Scientist: The target is a GNAT-family acetyltransferase from Bacillota, possibly just one domain of it: MEIYEVEKRTAQLLTSLLDIWEGSVRATHHFLSDAEIDRIREYVPQALTGVKHLIVAKNDRGEPVAFMGTDLDEQGDPYPLLYMKLM

The starting antibody Fv is: VH: QVQLVQSGGGLVQPGGSLRVSCAASGFPSSSFYLDWVRQAPGKGFEWVGRSGNEFKNYTTEYAASVRGRFTISRHTSEDLLYLELNTVKTEDTAVYFCAREGGGFGGGGILLVGFDIWGQGTMVTVSS VL: DIQMTQSPSSVSASVGDRVIITCRASQGISSFLAWYQQKPGRAPRLLIYDASSLASGVPSRFSGRGSGTEFTLTINSLQPEDFATYYCQQDFSTPFTFGGGTKVEIK

The two are predicted to dock like this:
Amino acid sequence: MEIYEVEKRTAQLLTSLLDIWEGSVRATHHFLSDAEIDRIREYVPQALTGVKHLIVAKNDRGEPVAFMGTDLDEQGDPYPLLYMKLM
Amino acid sequence: QVQLVQSGGGLVQPGGSLRVSCAASGFPSSSFYLDWVRQAPGKGFEWVGRSGNEFKNYTTEYAASVRGRFTISRHTSEDLLYLELNTVKTEDTAVYFCAREGGGFGGGGILLVGFDIWGQGTMVTVSS
Amino acid sequence: DIQMTQSPSSVSASVGDRVIITCRASQGISSFLAWYQQKPGRAPRLLIYDASSLASGVPSRFSGRGSGTEFTLTINSLQPEDFATYYCQQDFSTPFTFGGGTKVEIK
């Protein structure tokens, strides 16, 4: 497994990360309905484009299996959001 | 700075055509849904339609009141959004706003932010 | 289509007053509701998103609450710059729809 910070946020990469996001959220966020998840899903790619730091874990075949977005709170400190592919 | 700057508009006769434009700057507009919203004089707002982002291949949606008469399009390399009004009616008289659908990371997840950036508005008057 | 019903249509109030504006959706919209302020001749300004989150630069005297079908915007201690028209808007599904507006006027 290799972990790296993304330098170029291609559409192909963001599509893969969207699938990881959706799988993770549907498995762990049972308080959200399917309709709520579908609505939020429309904005995941633009959120990934705008996050300050985007970190990806890829498997030995180079396929993304997890990602973390980091942003800054009101004090300027990073707070990460982690999403993992479920096996 | 993040902004939407509109141009075009004016007087048009019923059955005529007009184009209004919206120029985005300060953000990667291809990554965002961009919408048209109108406000008739002295009235509230009516959503007109939107252009999807690059991940939706810029597909468009329209309110029933304008579907088939209005066309939303983009010039992606110039960060321009267009609204073409065709076969206009007097009830299309309004100030037309372009707006960005906000959204991003925050509060422990991804948040919908509503229309976080608006253009200044363009008056379209349909009168014979 | 989701209908948004906003009340009252107008409010006469004095500086320092608390103002409460109500918005009702014709069907459940979760928390996907925004509030806007509009002054005459101007574009609207986003105040609240996701029912209760303050937009950037919005004073803390504004607050929103609600989920499902019933929502409120509260202005604590009204200021001179708050005399405007306020609109709710659902962003749960297209067509996105707005309340009819509430005009807040000087008493």

Where does it sit?

Colleague: Mainly along a helical stretch of the target from Glu36 to Thr49, which mixes charged and hydrophobic side chains. Numbering runs sequentially along each chain. All structures and effects here come from comparing computed interfaces, and none is measured.

Scientist: Heavy-chain Ser31 rests against target Thr49, and Tyr33 against Glu42. Would Ser31Asp with Tyr33Asn count as affinity-maturing?

Colleague: No, predicted affinity stays flat. Both new residues only graze the target, but heavy-chain Gly103 gains a backbone hydrogen bond to Gln46, perhaps compensating. The starting design remains the template.

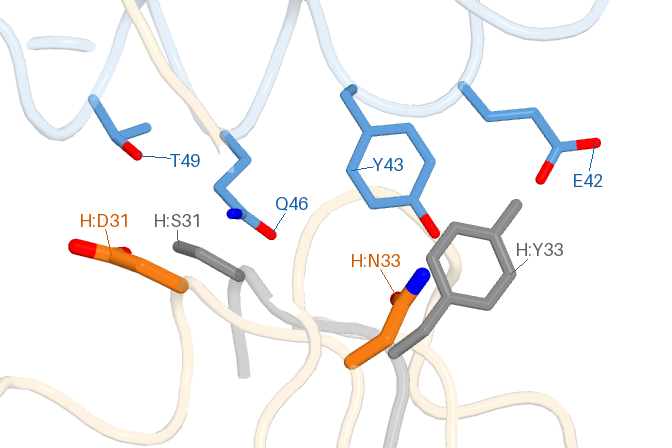
Heavy-chain Ser31Asp and Tyr33Asn near target Glu42, Gln46 and Thr49, with old side chains gray, new ones orange and target residues blue. In every panel, a dashed line is a polar contact in that particular model; some don't hold up in repeat predictions, and the text doesn't count them.

Scientist: Light-chain Phe32 lies against target Glu36, Arg39 and Ile40. Does Phe32Leu, with heavy-chain Tyr33Glu beside Glu42, strengthen the hold?

Colleague: No, predicted binding weakens. Leucine keeps only Arg39, and glutamate packs against Tyr43. Lost ring coverage or an acid near Glu42 could outweigh the salt bridges gained elsewhere.

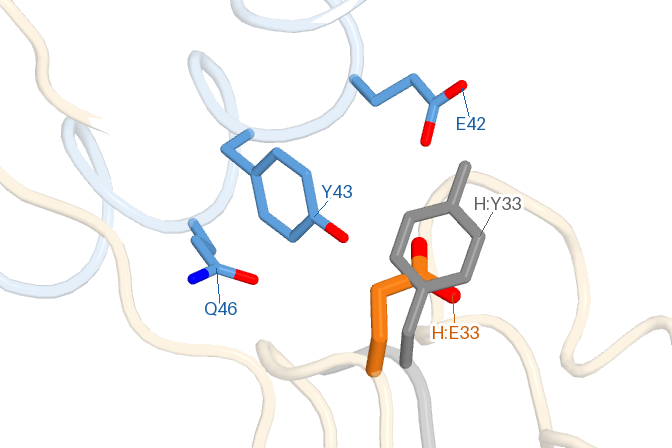
Heavy-chain Tyr33Glu near target Glu42, Tyr43 and Gln46.

Scientist: Heavy-chain Phe55 covers target Ala11, Leu14 and Pro45, while Leu112 meets Arg39, Ile40 and Tyr43. What is your best estimate for Phe55Met with Leu112Phe?

Colleague: They weaken binding, by this estimate. Methionine trades Ala11 and Leu14 for Thr15, and phenylalanine loses Ile40. Both remain hydrophobic, so shape may be the problem.

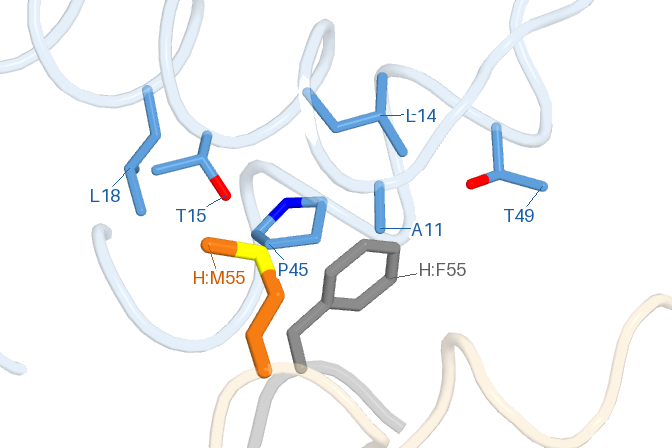
Heavy-chain Phe55Met near target Ala11, Leu14, Thr15 and Pro45.

Scientist: Heavy-chain Leu111, in CDR-H3, has no steady target contact. Gain, loss or no change from Leu111Pro?

Colleague: A predicted gain, and this becomes the template. Proline nestles against target Ile40, Tyr43, Val44 and Ala47, taking over the last two from heavy-chain Ile110. Gly109 also gains a backbone hydrogen bond to target Trp21. Proline's ring restricts the backbone and probably holds the loop against this hydrophobic patch.

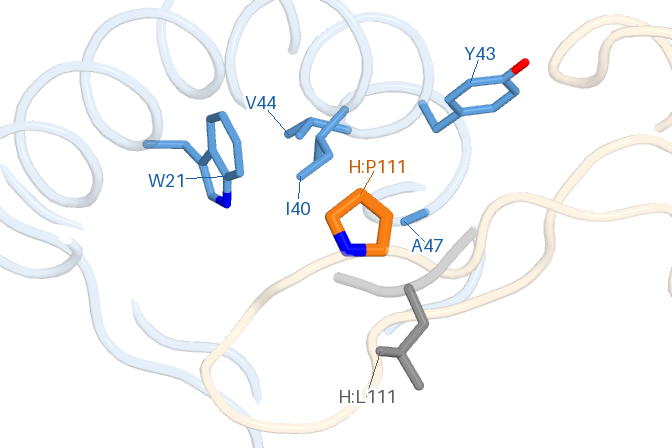
Heavy-chain Leu111Pro near target Ile40, Tyr43, Val44 and Ala47.

Scientist: Light-chain Phe32 still spans target Glu36, Arg39 and Ile40. Is Phe32Trp harmful or helpful?

Colleague: Harmful, the prediction suggests. Tryptophan keeps Arg39 and Ile40 but loses Glu36. The larger ring seems to fit this helix face less well.

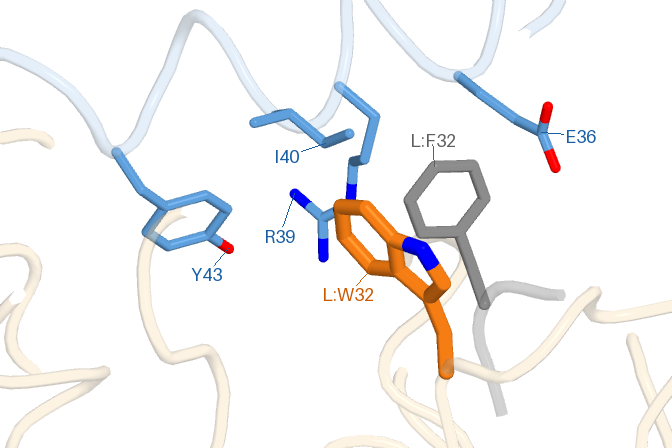
Light-chain Phe32Trp near target Glu36, Arg39 and Ile40.

Scientist: Heavy-chain Tyr33 now hydrogen-bonds to target Glu42, packs against Tyr43 and makes a backbone bond with Gln46. Would Tyr33Val with light-chain Phe32Trp mature affinity?

Colleague: No, it erodes predicted affinity. Valine keeps only the backbone bond, and tryptophan again misses Glu36. Since tryptophan loses ground alone, valine's share is unclear.

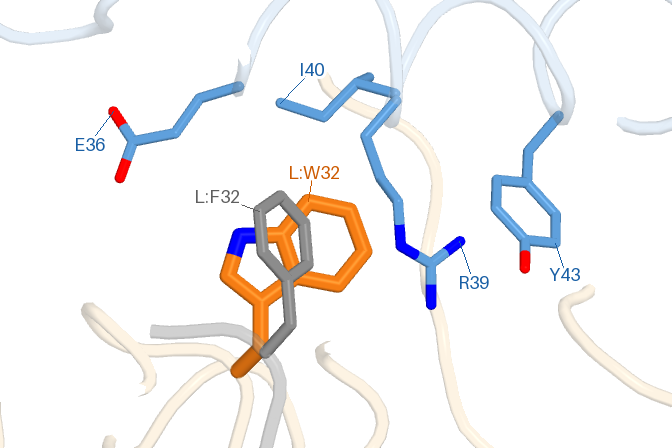
Light-chain Phe32Trp near target Glu36, Arg39, Ile40 and Tyr43.

Scientist: Heavy-chain Gly102 and Gly104 just brush target Gln46 and Ala47, respectively. Do Gly102Ser and Gly104Val strengthen the hold?

Colleague: Yes, modelled binding strengthens, and both enter the template. Serine makes a backbone hydrogen bond with Gln46, while valine still only skims Ala47. Replacing flexible glycines may steady the loop, though neither substitution can be credited separately.

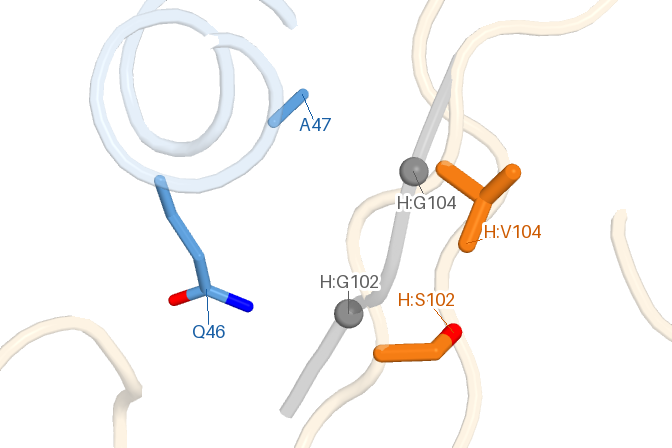
Heavy-chain Gly102Ser and Gly104Val near target Gln46 and Ala47.

Scientist: Heavy-chain Ile110 touches target His29 and Ile40, and Ser31 touches Thr49. How would you estimate Ser31Gln with Ile110Phe?

Colleague: They preserve binding, by this estimate. Glutamine hydrogen-bonds to Thr49, and phenylalanine adds Trp21, Val25 and Leu32. The contacts don't explain why that brings no benefit.

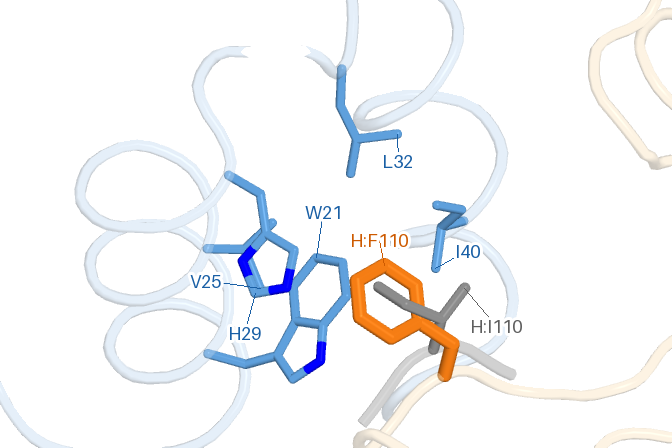
Heavy-chain Ile110Phe near target Trp21, Val25, His29, Leu32 and Ile40.

Scientist: Light-chain Phe92 leans on target Ala35 and Arg39. Gain, loss or no change from Phe92Ile, with heavy-chain Ser31His beside Thr49?

Colleague: No predicted change. Histidine hydrogen-bonds to Thr49, while isoleucine hardly reaches Arg39. The effects may cancel, or both may be minor.

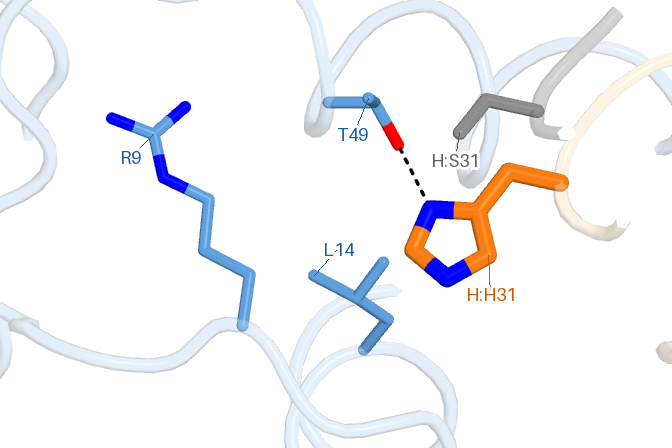
Heavy-chain Ser31His near target Arg9, Leu14 and Thr49.

Scientist: Heavy-chain Tyr33 still engages target Glu42, Tyr43 and Gln46. Is Tyr33Trp harmful or helpful?

Colleague: Neither, in the model. Tryptophan keeps the Tyr43 and Gln46 contacts and hydrogen-bonds to Glu42's backbone. One aromatic hydrogen-bond donor seems able to stand in for the other.

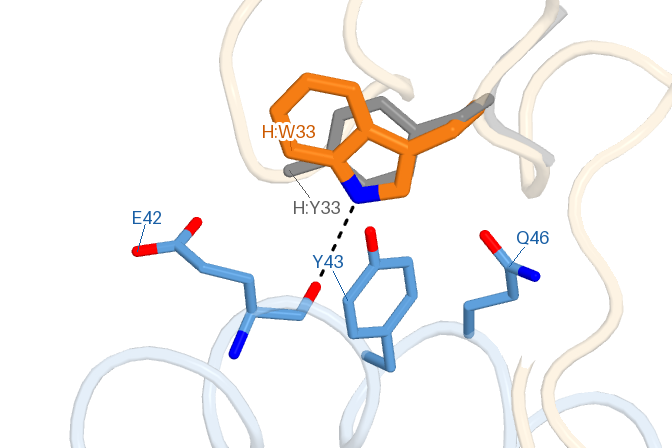
Heavy-chain Tyr33Trp near target Glu42, Tyr43 and Gln46.

Scientist: Would heavy-chain Ile110Phe alone, where isoleucine meets target His29 and Ile40, mature affinity?

Colleague: No, computed affinity stays flat. The ring again adds Trp21, Val25 and Leu32. This spot apparently has room for bulk without rewarding it.

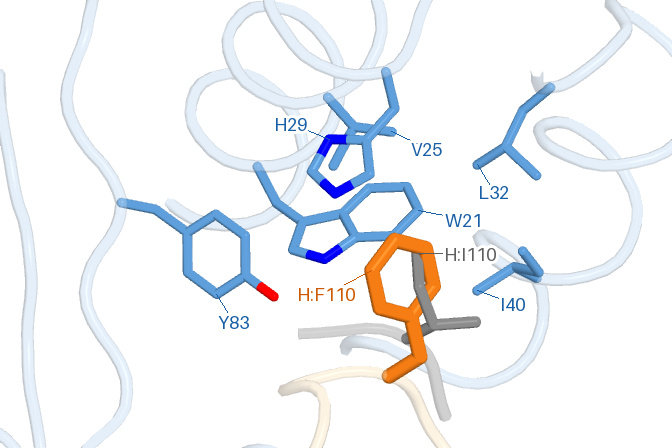
Heavy-chain Ile110Phe near target Trp21, Val25, His29, Leu32, Ile40 and Tyr83.

Scientist: Heavy-chain Phe105 sits among target Ala47, Leu48, Val51 and Leu82. Does Phe105His strengthen the hold?

Colleague: No, predicted binding gets much weaker. Histidine packs only against Val51 and Leu81, and light-chain Asp91 loses its salt bridge to target Arg39. A smaller, polar ring probably suits this greasy pocket poorly, unsettling the wider interface.

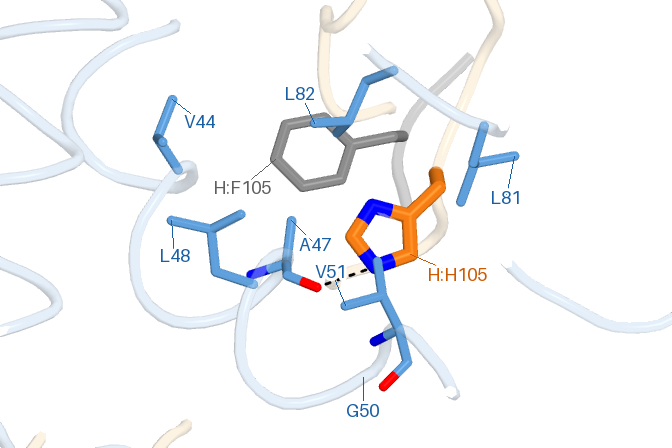
Heavy-chain Phe105His near target Ala47, Leu48, Val51, Leu81 and Leu82.

Scientist: Heavy-chain Asn53 hydrogen-bonds to target Gln46. Your best estimate for Asn53Ile?

Colleague: It preserves binding, by this estimate. Isoleucine cannot make that side-chain bond but packs against Pro45 and Gln46, seemingly an even trade.

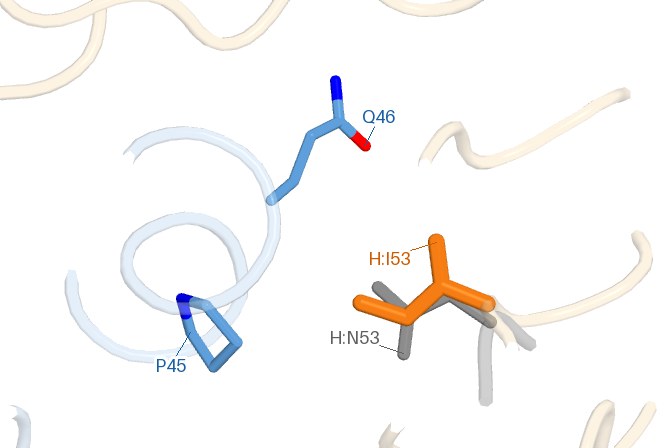
Heavy-chain Asn53Ile near target Pro45 and Gln46.

Scientist: Gain, loss or no change from heavy-chain Tyr33Trp with light-chain Phe92Tyr? The old rings meet target Glu42 and Tyr43, and Ala35 and Arg39, respectively.

Colleague: No predicted change. Tryptophan behaves as before, and tyrosine exchanges packing for a backbone hydrogen bond with Arg39. Both positions appear to tolerate these aromatic swaps.

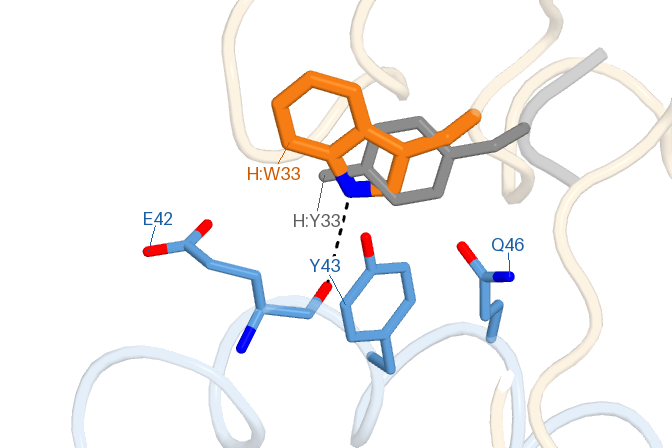
Heavy-chain Tyr33Trp near target Glu42, Tyr43 and Gln46.

Scientist: Heavy-chain Phe55 now covers target Ala11, Leu14, Pro45 and Thr49, and light-chain Ser30 hydrogen-bonds to Glu36. Are Phe55Tyr and Ser30Lys together harmful or helpful?

Colleague: Harmful, as modelled. Lysine forms a salt bridge with Glu36, but tyrosine loses Leu14 and Thr49. Its hydroxyl may suit that mostly nonpolar patch poorly, or the long lysine may be costly to pin down.

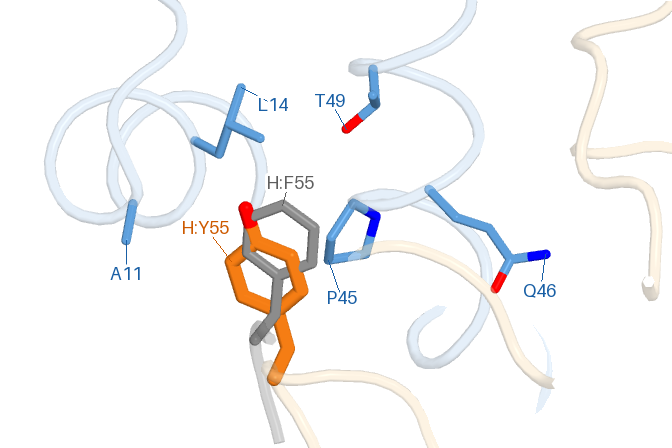
Heavy-chain Phe55Tyr near target Ala11, Leu14, Pro45 and Thr49.

Scientist: Heavy-chain Phe55 holds that same patch, and Phe105 its pocket around target Leu48. Would Phe55Trp with Phe105Trp mature affinity?

Colleague: No, predicted affinity stays flat. Trp55 keeps only Pro45, while Trp105 retains the pocket, adds Trp21, Val44 and Leu81, and hydrogen-bonds to Ala47's backbone. A gain at one position may offset a loss at the other.

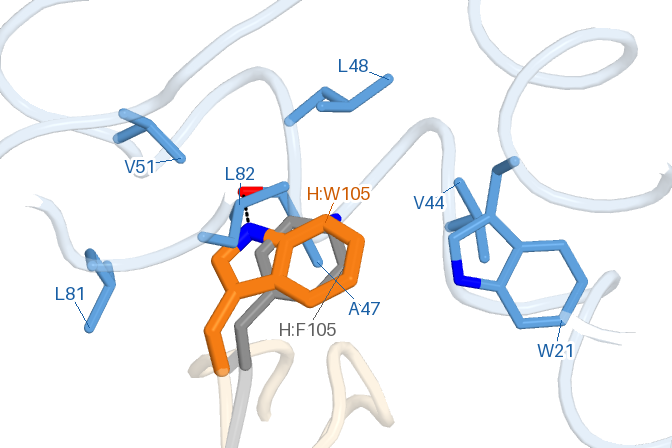
Heavy-chain Phe105Trp near target Trp21, Val44, Ala47, Leu48, Val51, Leu81 and Leu82.

Scientist: Which design comes out best overall?

Colleague: The template carrying heavy-chain Leu111Pro, Gly102Ser and Gly104Val. It is predicted to bind far better than the start, with moderate confidence in the interface: VH: QVQLVQSGGGLVQPGGSLRVSCAASGFPSSSFYLDWVRQAPGKGFEWVGRSGNEFKNYTTEYAASVRGRFTISRHTSEDLLYLELNTVKTEDTAVYFCARESGVFGGGGIPLVGFDIWGQGTMVTVSS VL: DIQMTQSPSSVSASVGDRVIITCRASQGISSFLAWYQQKPGRAPRLLIYDASSLASGVPSRFSGRGSGTEFTLTINSLQPEDFATYYCQQDFSTPFTFGGGTKVEIK

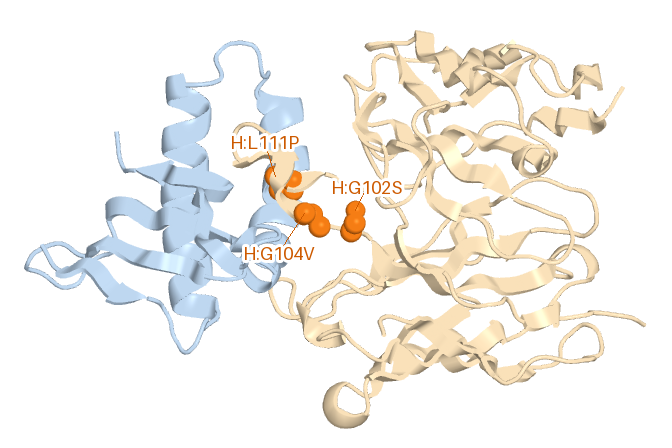
The final complex, with the target pale blue, the binder pale orange and side chains that differ from the start as orange spheres.

Scientist: So what does this target want from a binder?

Colleague: The predictions favor a CDR-H3 seated on its hydrophobic surface. That means proline at heavy-chain 111 against target Ile40, Tyr43, Val44 and Ala47, serine and valine together at 102 and 104, and a large hydrophobic ring at 105 in the Leu48 pocket. They also favor keeping phenylalanine at light-chain 32 and, less certainly, heavy-chain 55. Tyrosine or tryptophan serves at heavy-chain 33, while light-chain Ser30 and Asp91 supply polar partners for target Glu36 and Arg39.

They argue most strongly against histidine at heavy-chain 105, and also against tryptophan at light-chain 32. Heavy-chain 31, 53 and 110 tolerate the substitutions tried without improving, so extra contacts alone are a poor guide to predicted affinity.